User: The target is a ChrR-like cupin domain-containing protein: MTHPEAIHFGENDLPFIDIGDGSQLKVLQLKRGEGLWIIENIFQAGYEVDKHKHTGPVWGYTSAGAWKYKEYDYVNRAGSFLYEPAGSVHTLQCVENNTRVWFQMYGSNINLDADDNITSIVDGQLTLDFYLAMCEEQGLPRPNVLVE

The starting design is a 63-residue minibinder: RRRRRSRFDLYEEILRLIRKIRLARDSGDEDVDELVEELKELFRRFFGASRRDDDDDDRRRRR

A model of the two together, with the target as the first chain:
Amino acid sequence: MTHPEAIHFGENDLPFIDIGDGSQLKVLQLKRGEGLWIIENIFQAGYEVDKHKHTGPVWGYTSAGAWKYKEYDYVNRAGSFLYEPAGSVHTLQCVENNTRVWFQMYGSNINLDADDNITSIVDGQLTLDFYLAMCEEQGLPRPNVLVE
Amino acid sequence: RRRRRSRFDLYEEILRLIRKIRLARDSGDEDVDELVEELKELFRRFFGASRRDDDDDDRRRRR
């Protein structure tokens, strides 16, 4: 008799890669059929993500540092739980160096210009392709990301 | 309007650059490091990310 087994990653089982200006990315999981992608970021103070819309829901958990959405008064700090409904629109600002956030996302991030025209669409597959390419360039073993 | 740069064009450009980097590395091309920095910048633009905006300049902030 067999059951599906739990899968565990310790802190060092998947590497962070540099995405510029001291900010970093790790990809933990991609499930194509569900549109699911789970990532972790380390952001530095001053890092911003331009206005964007989520096509599906997003959950965020902050383990260190501080970041916020320009549109709202609250600040995400260590221990913060964040839920972003499908269709939500916001602009991310990182407030403290070494801010660390785990995101579970479904669907895509749609980047918008000032007139709300779509400028680009980010999905989990492209993010994974980028992550794997950067791991290869840094001479890292191919990470065992959960991919379905 | 505006430059109807298709969002699929940018997506495809990232994928093409990833392939280009692999070919350059396999051939021993010395430009690999420059291509990697280009990929990071393109990914950040595609991802909608920018540096903190302290001044009025609208492009590649110092950093």

What is the site like?

Model: It includes a target helix carrying hydrophobic Leu126, Phe130 and Met134 among acidic residues, strands around Tyr47 and Ile121, and a loop around Ile19. All structures and binding effects here are computed predictions, not measurements.

User: What happens on changing binder Phe47 to Ala?

Model: The starting design has no reliable placement, so Phe47's contacts are unknown. The modelled interface improves greatly, making this candidate the current lead. Ala47's backbone hydrogen-bonds to target Asn111, an approach the bulky ring may have obstructed.

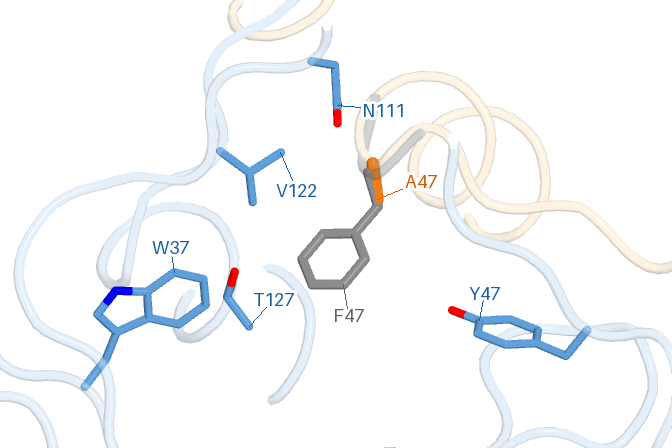
Binder Phe47 to Ala, with the old side chain gray, the new one orange, and target residues including Asn111 and Val122 blue. The close-ups each come from a single predicted structure, whose polar contacts are dashed; the text goes by what most predictions agree on, which may be fewer bonds.

User: What about Leu39 to Phe with Arg52 to Tyr?

Model: Leu39 rests on target Phe130, while Arg52 bonds to the target's Gly46 backbone and forms a salt bridge with Glu48. The modelled interface deteriorates sharply. Phe39 additionally reaches target Ala133 and Met134, and Tyr52 extends to Gln93 and Cys94. Broader contact may not repay the lost charge pair, though either change could be responsible.

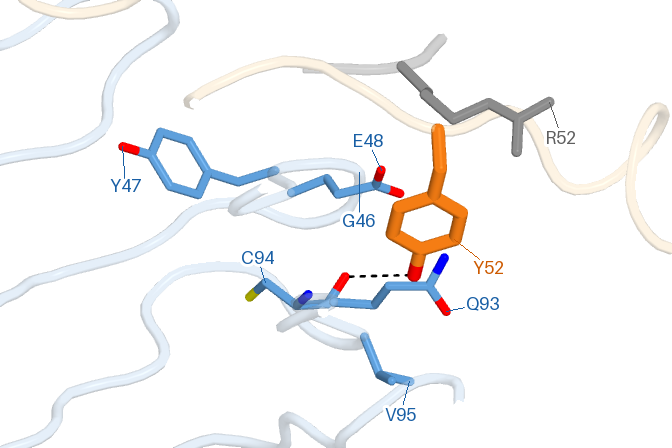
Binder Arg52 to Tyr, with target Glu48, Gln93 and Cys94.

User: And Arg44 to Gln with Ala49 to Asp?

Model: Arg44 lies along the target loop from Ile19 to Asp21, bonding to Ile19's backbone, and Ala49 touches target Tyr47. The modelled interface deteriorates so much that the binder's placement becomes uncertain. Removing a positive charge and adding a negative one probably suits this acidic neighbourhood poorly.

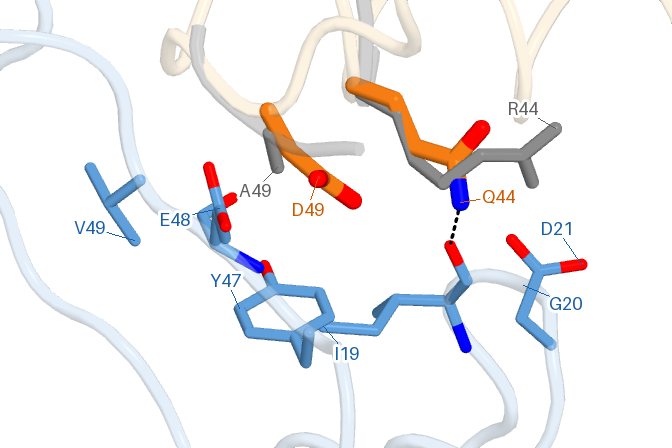
Binder Arg44 to Gln and Ala49 to Asp, with target Asp21, Tyr47 and Glu48.

User: How do Arg22 to Tyr and Phe46 to Asn fare?

Model: Arg22 pairs with target Glu136, and Phe46 covers target Ser120, Ile121, Val122 and Leu126. The modelled interface improves, and both changes join the current lead. Tyr22 has no consistent partner, while Asn46 hydrogen-bonds to target Ser120 and keeps a backbone bond to Asn111. Binder Leu10 now meets target Ser120 and Leu126, perhaps using vacated space, but neither change can be credited alone.

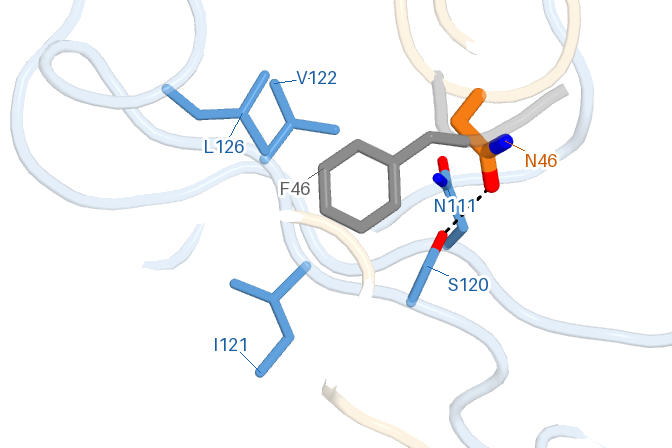
Binder Phe46 to Asn, with target Asn111, Ser120 and Leu126.

User: What about Arg7 to Gln, Arg44 to Tyr and Arg52 to Lys?

Model: On the target, Arg7 holds Ile118, Arg44 holds Ile19 and Gly20, and Arg52 pairs with Glu48 and Asp50. The modelled interface deteriorates markedly, and the binder shifts. Gln7 moves to target Ser120 and Ile121, Tyr44 bonds to Asp21, and Lys52 keeps the Glu48 salt bridge but not the other. Binder Leu10 and Tyr11 lose contacts with the target helix, which may account for the cost.

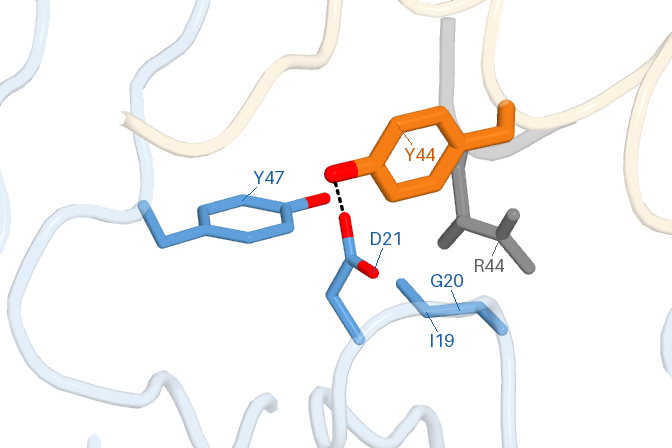
Binder Arg44 to Tyr, with target Ile19, Gly20, Asp21 and Tyr47.

User: And Asn46 to Ile alone?

Model: Asn46 bonds to target Ser120 and, through its backbone, Asn111. This time the modelled interface deteriorates. Ile46 makes backbone bonds to both and touches target Leu126, but binder Leu10 loses that same leucine. In this setting, the branched side chain may disturb its neighbours' packing.

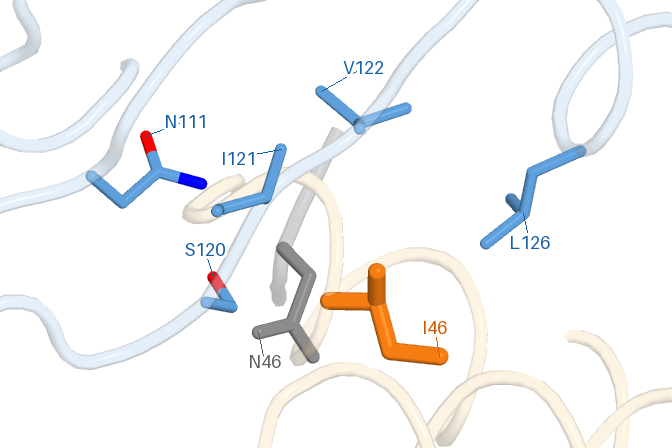
Binder Asn46 to Ile, with target Asn111, Ser120 and Leu126.

User: What comes of Arg7 to Lys with Leu39 to Ile?

Model: Arg7 bonds to the backbone of target Ile118, and Leu39 sits against target Phe130 and Met134. The modelled interface deteriorates. Lys7 only grazes its surroundings, and although Ile39 keeps both partners, binder Val36 loses target Met134. Even conservative swaps alter reach and shape, and either could matter here.

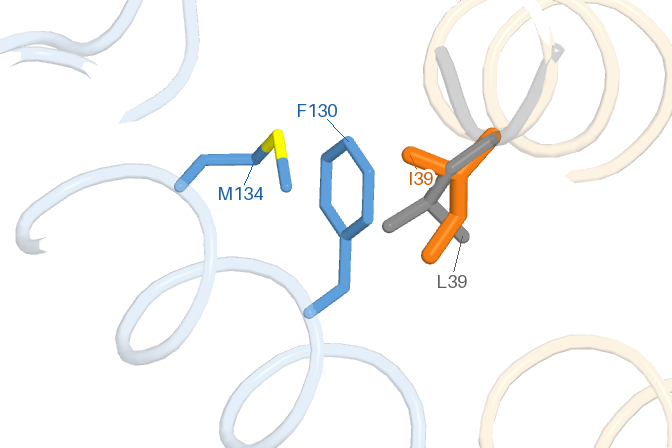
Binder Leu39 to Ile, with target Phe130 and Met134.

User: How about Leu15 to Gln with Gly48 to Ala?

Model: Leu15 brushes target Asp129, and Gly48 lightly touches target Glu48 and Val49. The modelled interface deteriorates severely, leaving no dependable placement. Such faint contacts do not explain this. Possibly the leucine supports the binder's fold, or the loop needs glycine's backbone freedom.

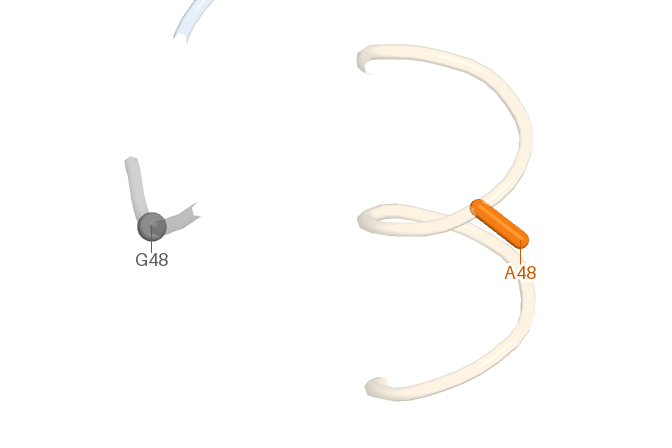
Binder Gly48 to Ala, laid onto the earlier design's pose, with no target residue close enough to draw.

User: And Arg61 to Glu?

Model: Arg61, in the binder's third helix, has no lasting contact with the target. The modelled interface is essentially unchanged. Glu61 finds no partner either, so charge here seems to matter little. The current lead keeps its arginine.

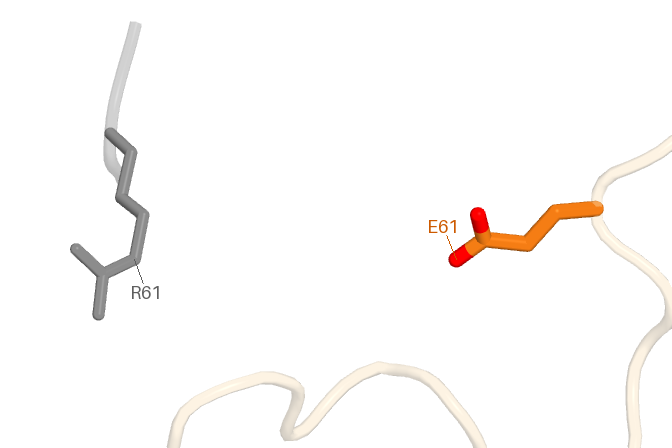
Binder Arg61 to Glu, with the old binder laid onto the new pose and no target residue close enough to draw.

User: What about Ile21 to Lys, Arg44 to Val and Arg51 to Phe?

Model: On the target, Ile21 touches Glu137, Arg44 holds Ile19 and Gly20, and Arg51 lies against Tyr47. There is a large deterioration in the modelled interface, and no new contacts can be trusted. Valine cannot reproduce arginine's side-chain hydrogen bonding, one plausible cause among the three changes.

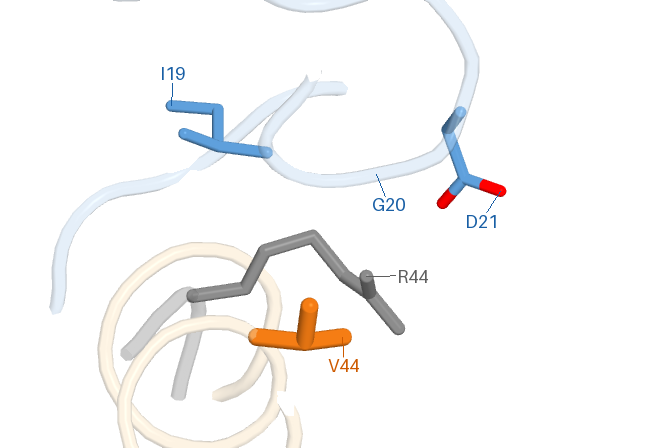
Binder Arg44 to Val, with target Ile19, Gly20 and Asp21.

User: And Leu10 to Trp, Lys40 to Val and Ser50 to Ile?

Model: Leu10 meets target Ser120 and Leu126. Lys40 pairs with target Asp18 and touches Ile19 and Met134, while Ser50 bonds backbone to backbone with target Glu48. The modelled interface deteriorates badly, with no settled position for the binder. Crowding by tryptophan or the loss of lysine's reach and charge could contribute.

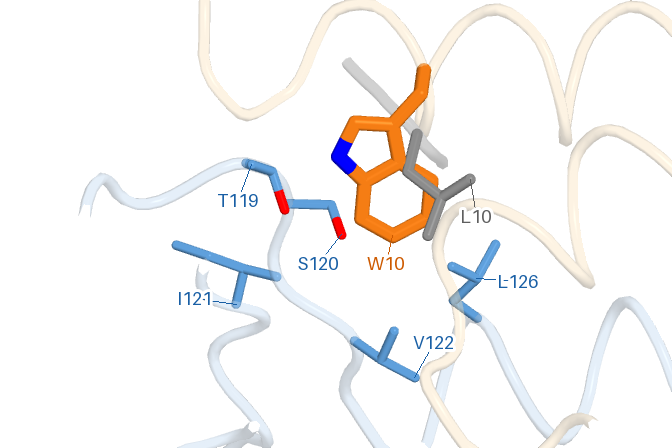
Binder Leu10 to Trp, with target Ser120, Ile121 and Leu126.

User: What does Leu15 to Tyr do alone?

Model: Leu15 only just reaches target Asp129. The modelled interface deteriorates steeply. Tyr15 lies against target Leu126 and hydrogen-bonds to Asp129, but binder Tyr11 loses its hold on target Gln125 and Asp129. The new ring seems to compete with its neighbour one helical turn away.

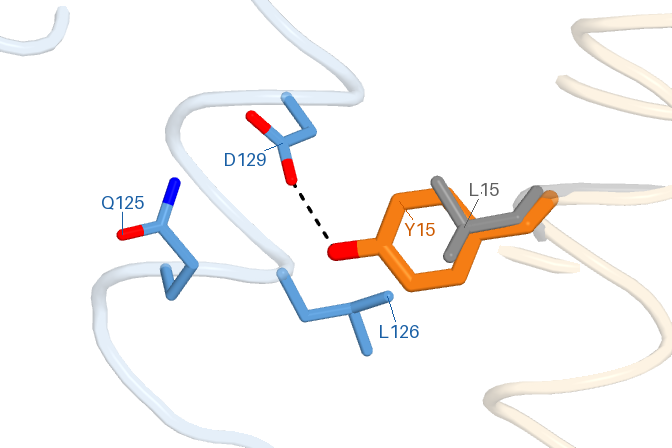
Binder Leu15 to Tyr, with target Gln125, Leu126 and Asp129.

User: How about Asn46 to Met, Ala49 to Lys and Arg51 to Asn?

Model: Asn46 bonds to target Asn111 and Ser120. Ala49 bonds through its backbone to target Ser23 and nestles against target Phe43 and Tyr47, the latter also touched by Arg51. The modelled interface deteriorates greatly. Met46 reaches target Ile121, Val122 and Leu126, but Lys49 retains only Tyr47, and Asn51 merely skims Glu48 and Asp50. A poorer fit along the binder's strand may outweigh the added packing.

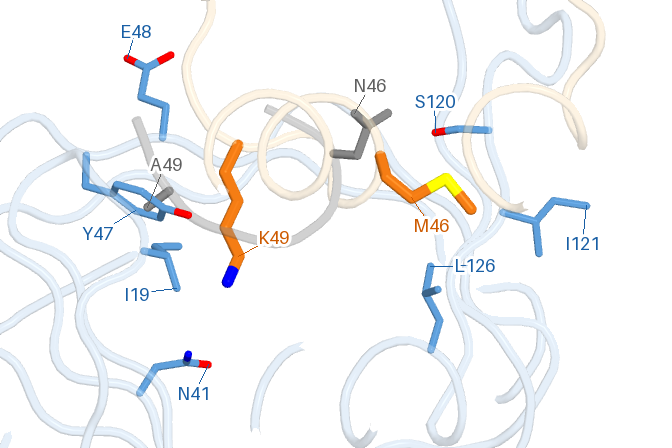
Binder Asn46 to Met and Ala49 to Lys, with target Tyr47, Ile121 and Leu126.

User: And Arg7 to Val, Leu23 to Glu and Asn46 to Ile?

Model: Arg7 holds target Ile118, Leu23 has no regular partner, and Asn46 bonds to target Asn111 and Ser120. The modelled interface improves, so all three changes enter the current lead. Val7 touches target Ile118 and pairs backbones with Ile121, Ile46 covers Ile121, Val122 and Leu126, and Glu23 stays free. Binder Tyr11 gains bonds to target Asp123 and Leu126. Since Ile46 alone is unfavourable, its value appears to depend on context, perhaps on Val7 sharing this hydrophobic patch.

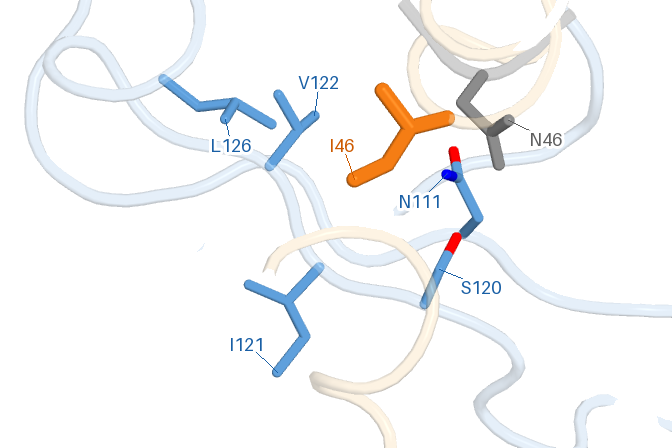
Binder Asn46 to Ile, with target Ile121, Val122 and Leu126.

User: What about Phe43 to Tyr?

Model: Binder Phe43 sits among target Ile19, Leu25, Thr127 and Phe130. With the hydroxyl added, the modelled interface deteriorates. Tyr43 keeps Ile19 and Phe130 and gains Leu126, but loses Leu25 and Thr127, while binder Ile46 slips off target Ile121 and Val122. This largely nonpolar pocket probably accommodates a polar tip poorly.

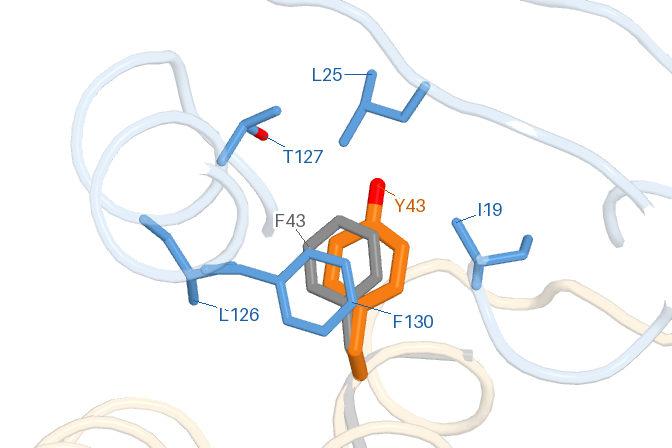
Binder Phe43 to Tyr, with target Ile19, Leu25, Thr127 and Phe130.

User: And Asp55 to Arg?

Model: Asp55 makes no persistent target contact. The modelled interface stays about level, so the current lead stands. Arg55 forms a salt bridge with target Glu48, while binder Arg51 loses target Gln44. The bridge may add little because binder Arg52 already pairs with that glutamate.

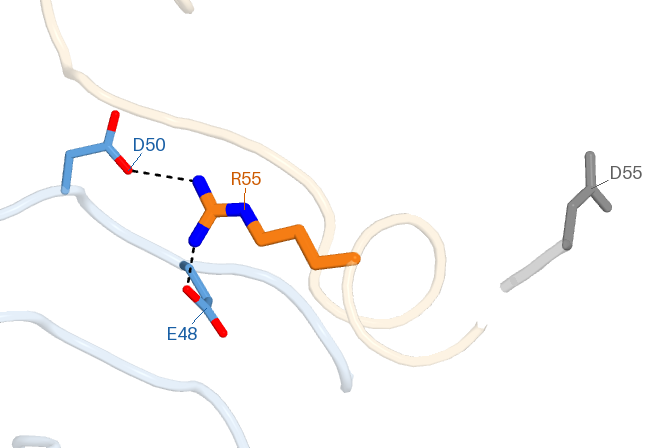
Binder Asp55 to Arg near target Glu48 and Asp50, with the old binder laid onto the new pose.

User: What about Tyr11 to Met, Ile46 to Val and Arg52 to Glu?

Model: On the target, Tyr11 bonds to Asp123 and Leu126, Ile46 covers Ile121, Val122 and Leu126, and Arg52 holds Gly46 and Glu48. The modelled interface deteriorates heavily. Met11 touches target Ile121 and Leu126 without hydrogen bonds, Val46 makes only backbone bonds, and Glu52 disengages, plausibly repelled by target Glu48. Each loss could contribute.

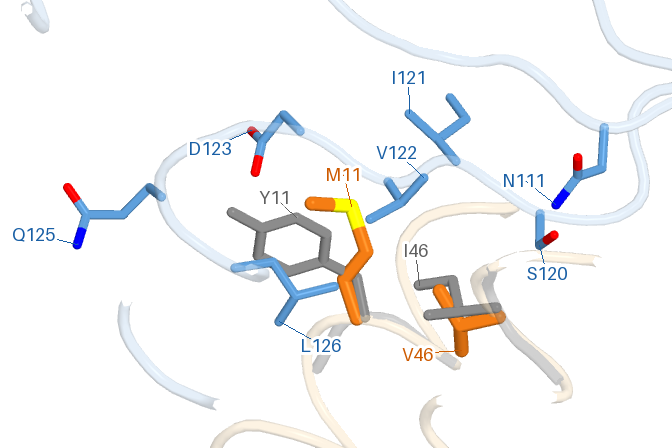
Binder Ile46 to Val and Tyr11 to Met, with target Ile121, Asp123 and Leu126.

User: Which candidate is best overall?

Model: The one carrying Val7, Tyr22, Glu23, Ile46 and Ala47. Its modelled interface is greatly improved over the start and is confidently predicted.

Its sequence is: RRRRRSVFDLYEEILRLIRKIYEARDSGDEDVDELVEELKELFRRIAGASRRDDDDDDRRRRR

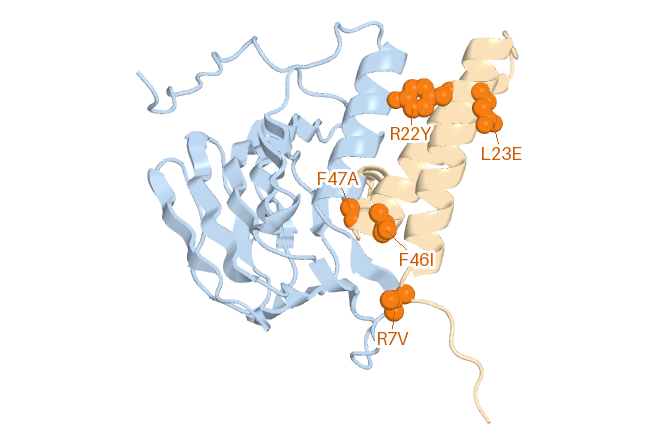
The whole final complex, with the target pale blue, the binder pale orange, and side chains that differ from the start as orange spheres.

User: So what does this target want from a binder?

Model: The predictions favour a hydrophobic centre, with binder Phe43 between target Ile19, Leu25 and Phe130, and Leu39 also against Phe130. A small residue at binder position 47 gives the clearest single gain. Val7 and Ile46 share target Ile121, though their benefit appears only as a combination that includes Glu23.

Around that centre, they favour keeping binder Tyr11 bonded to target Asp123, Arg44 along the Ile19 loop, and Arg52 paired with Glu48, with binder Gly48, Ser50 and Arg52 making backbone bonds along the target's Gly46 to Asp50 stretch. Support for these, and for Leu39, comes from combined changes and is less direct.

The predictions disfavour tyrosine at binder positions 15 and 43, phenylalanine at 47, and probably acidic residues at 49 and 52. Extra contacts are a poor guide on their own, because a new side chain can displace a neighbour's existing ones.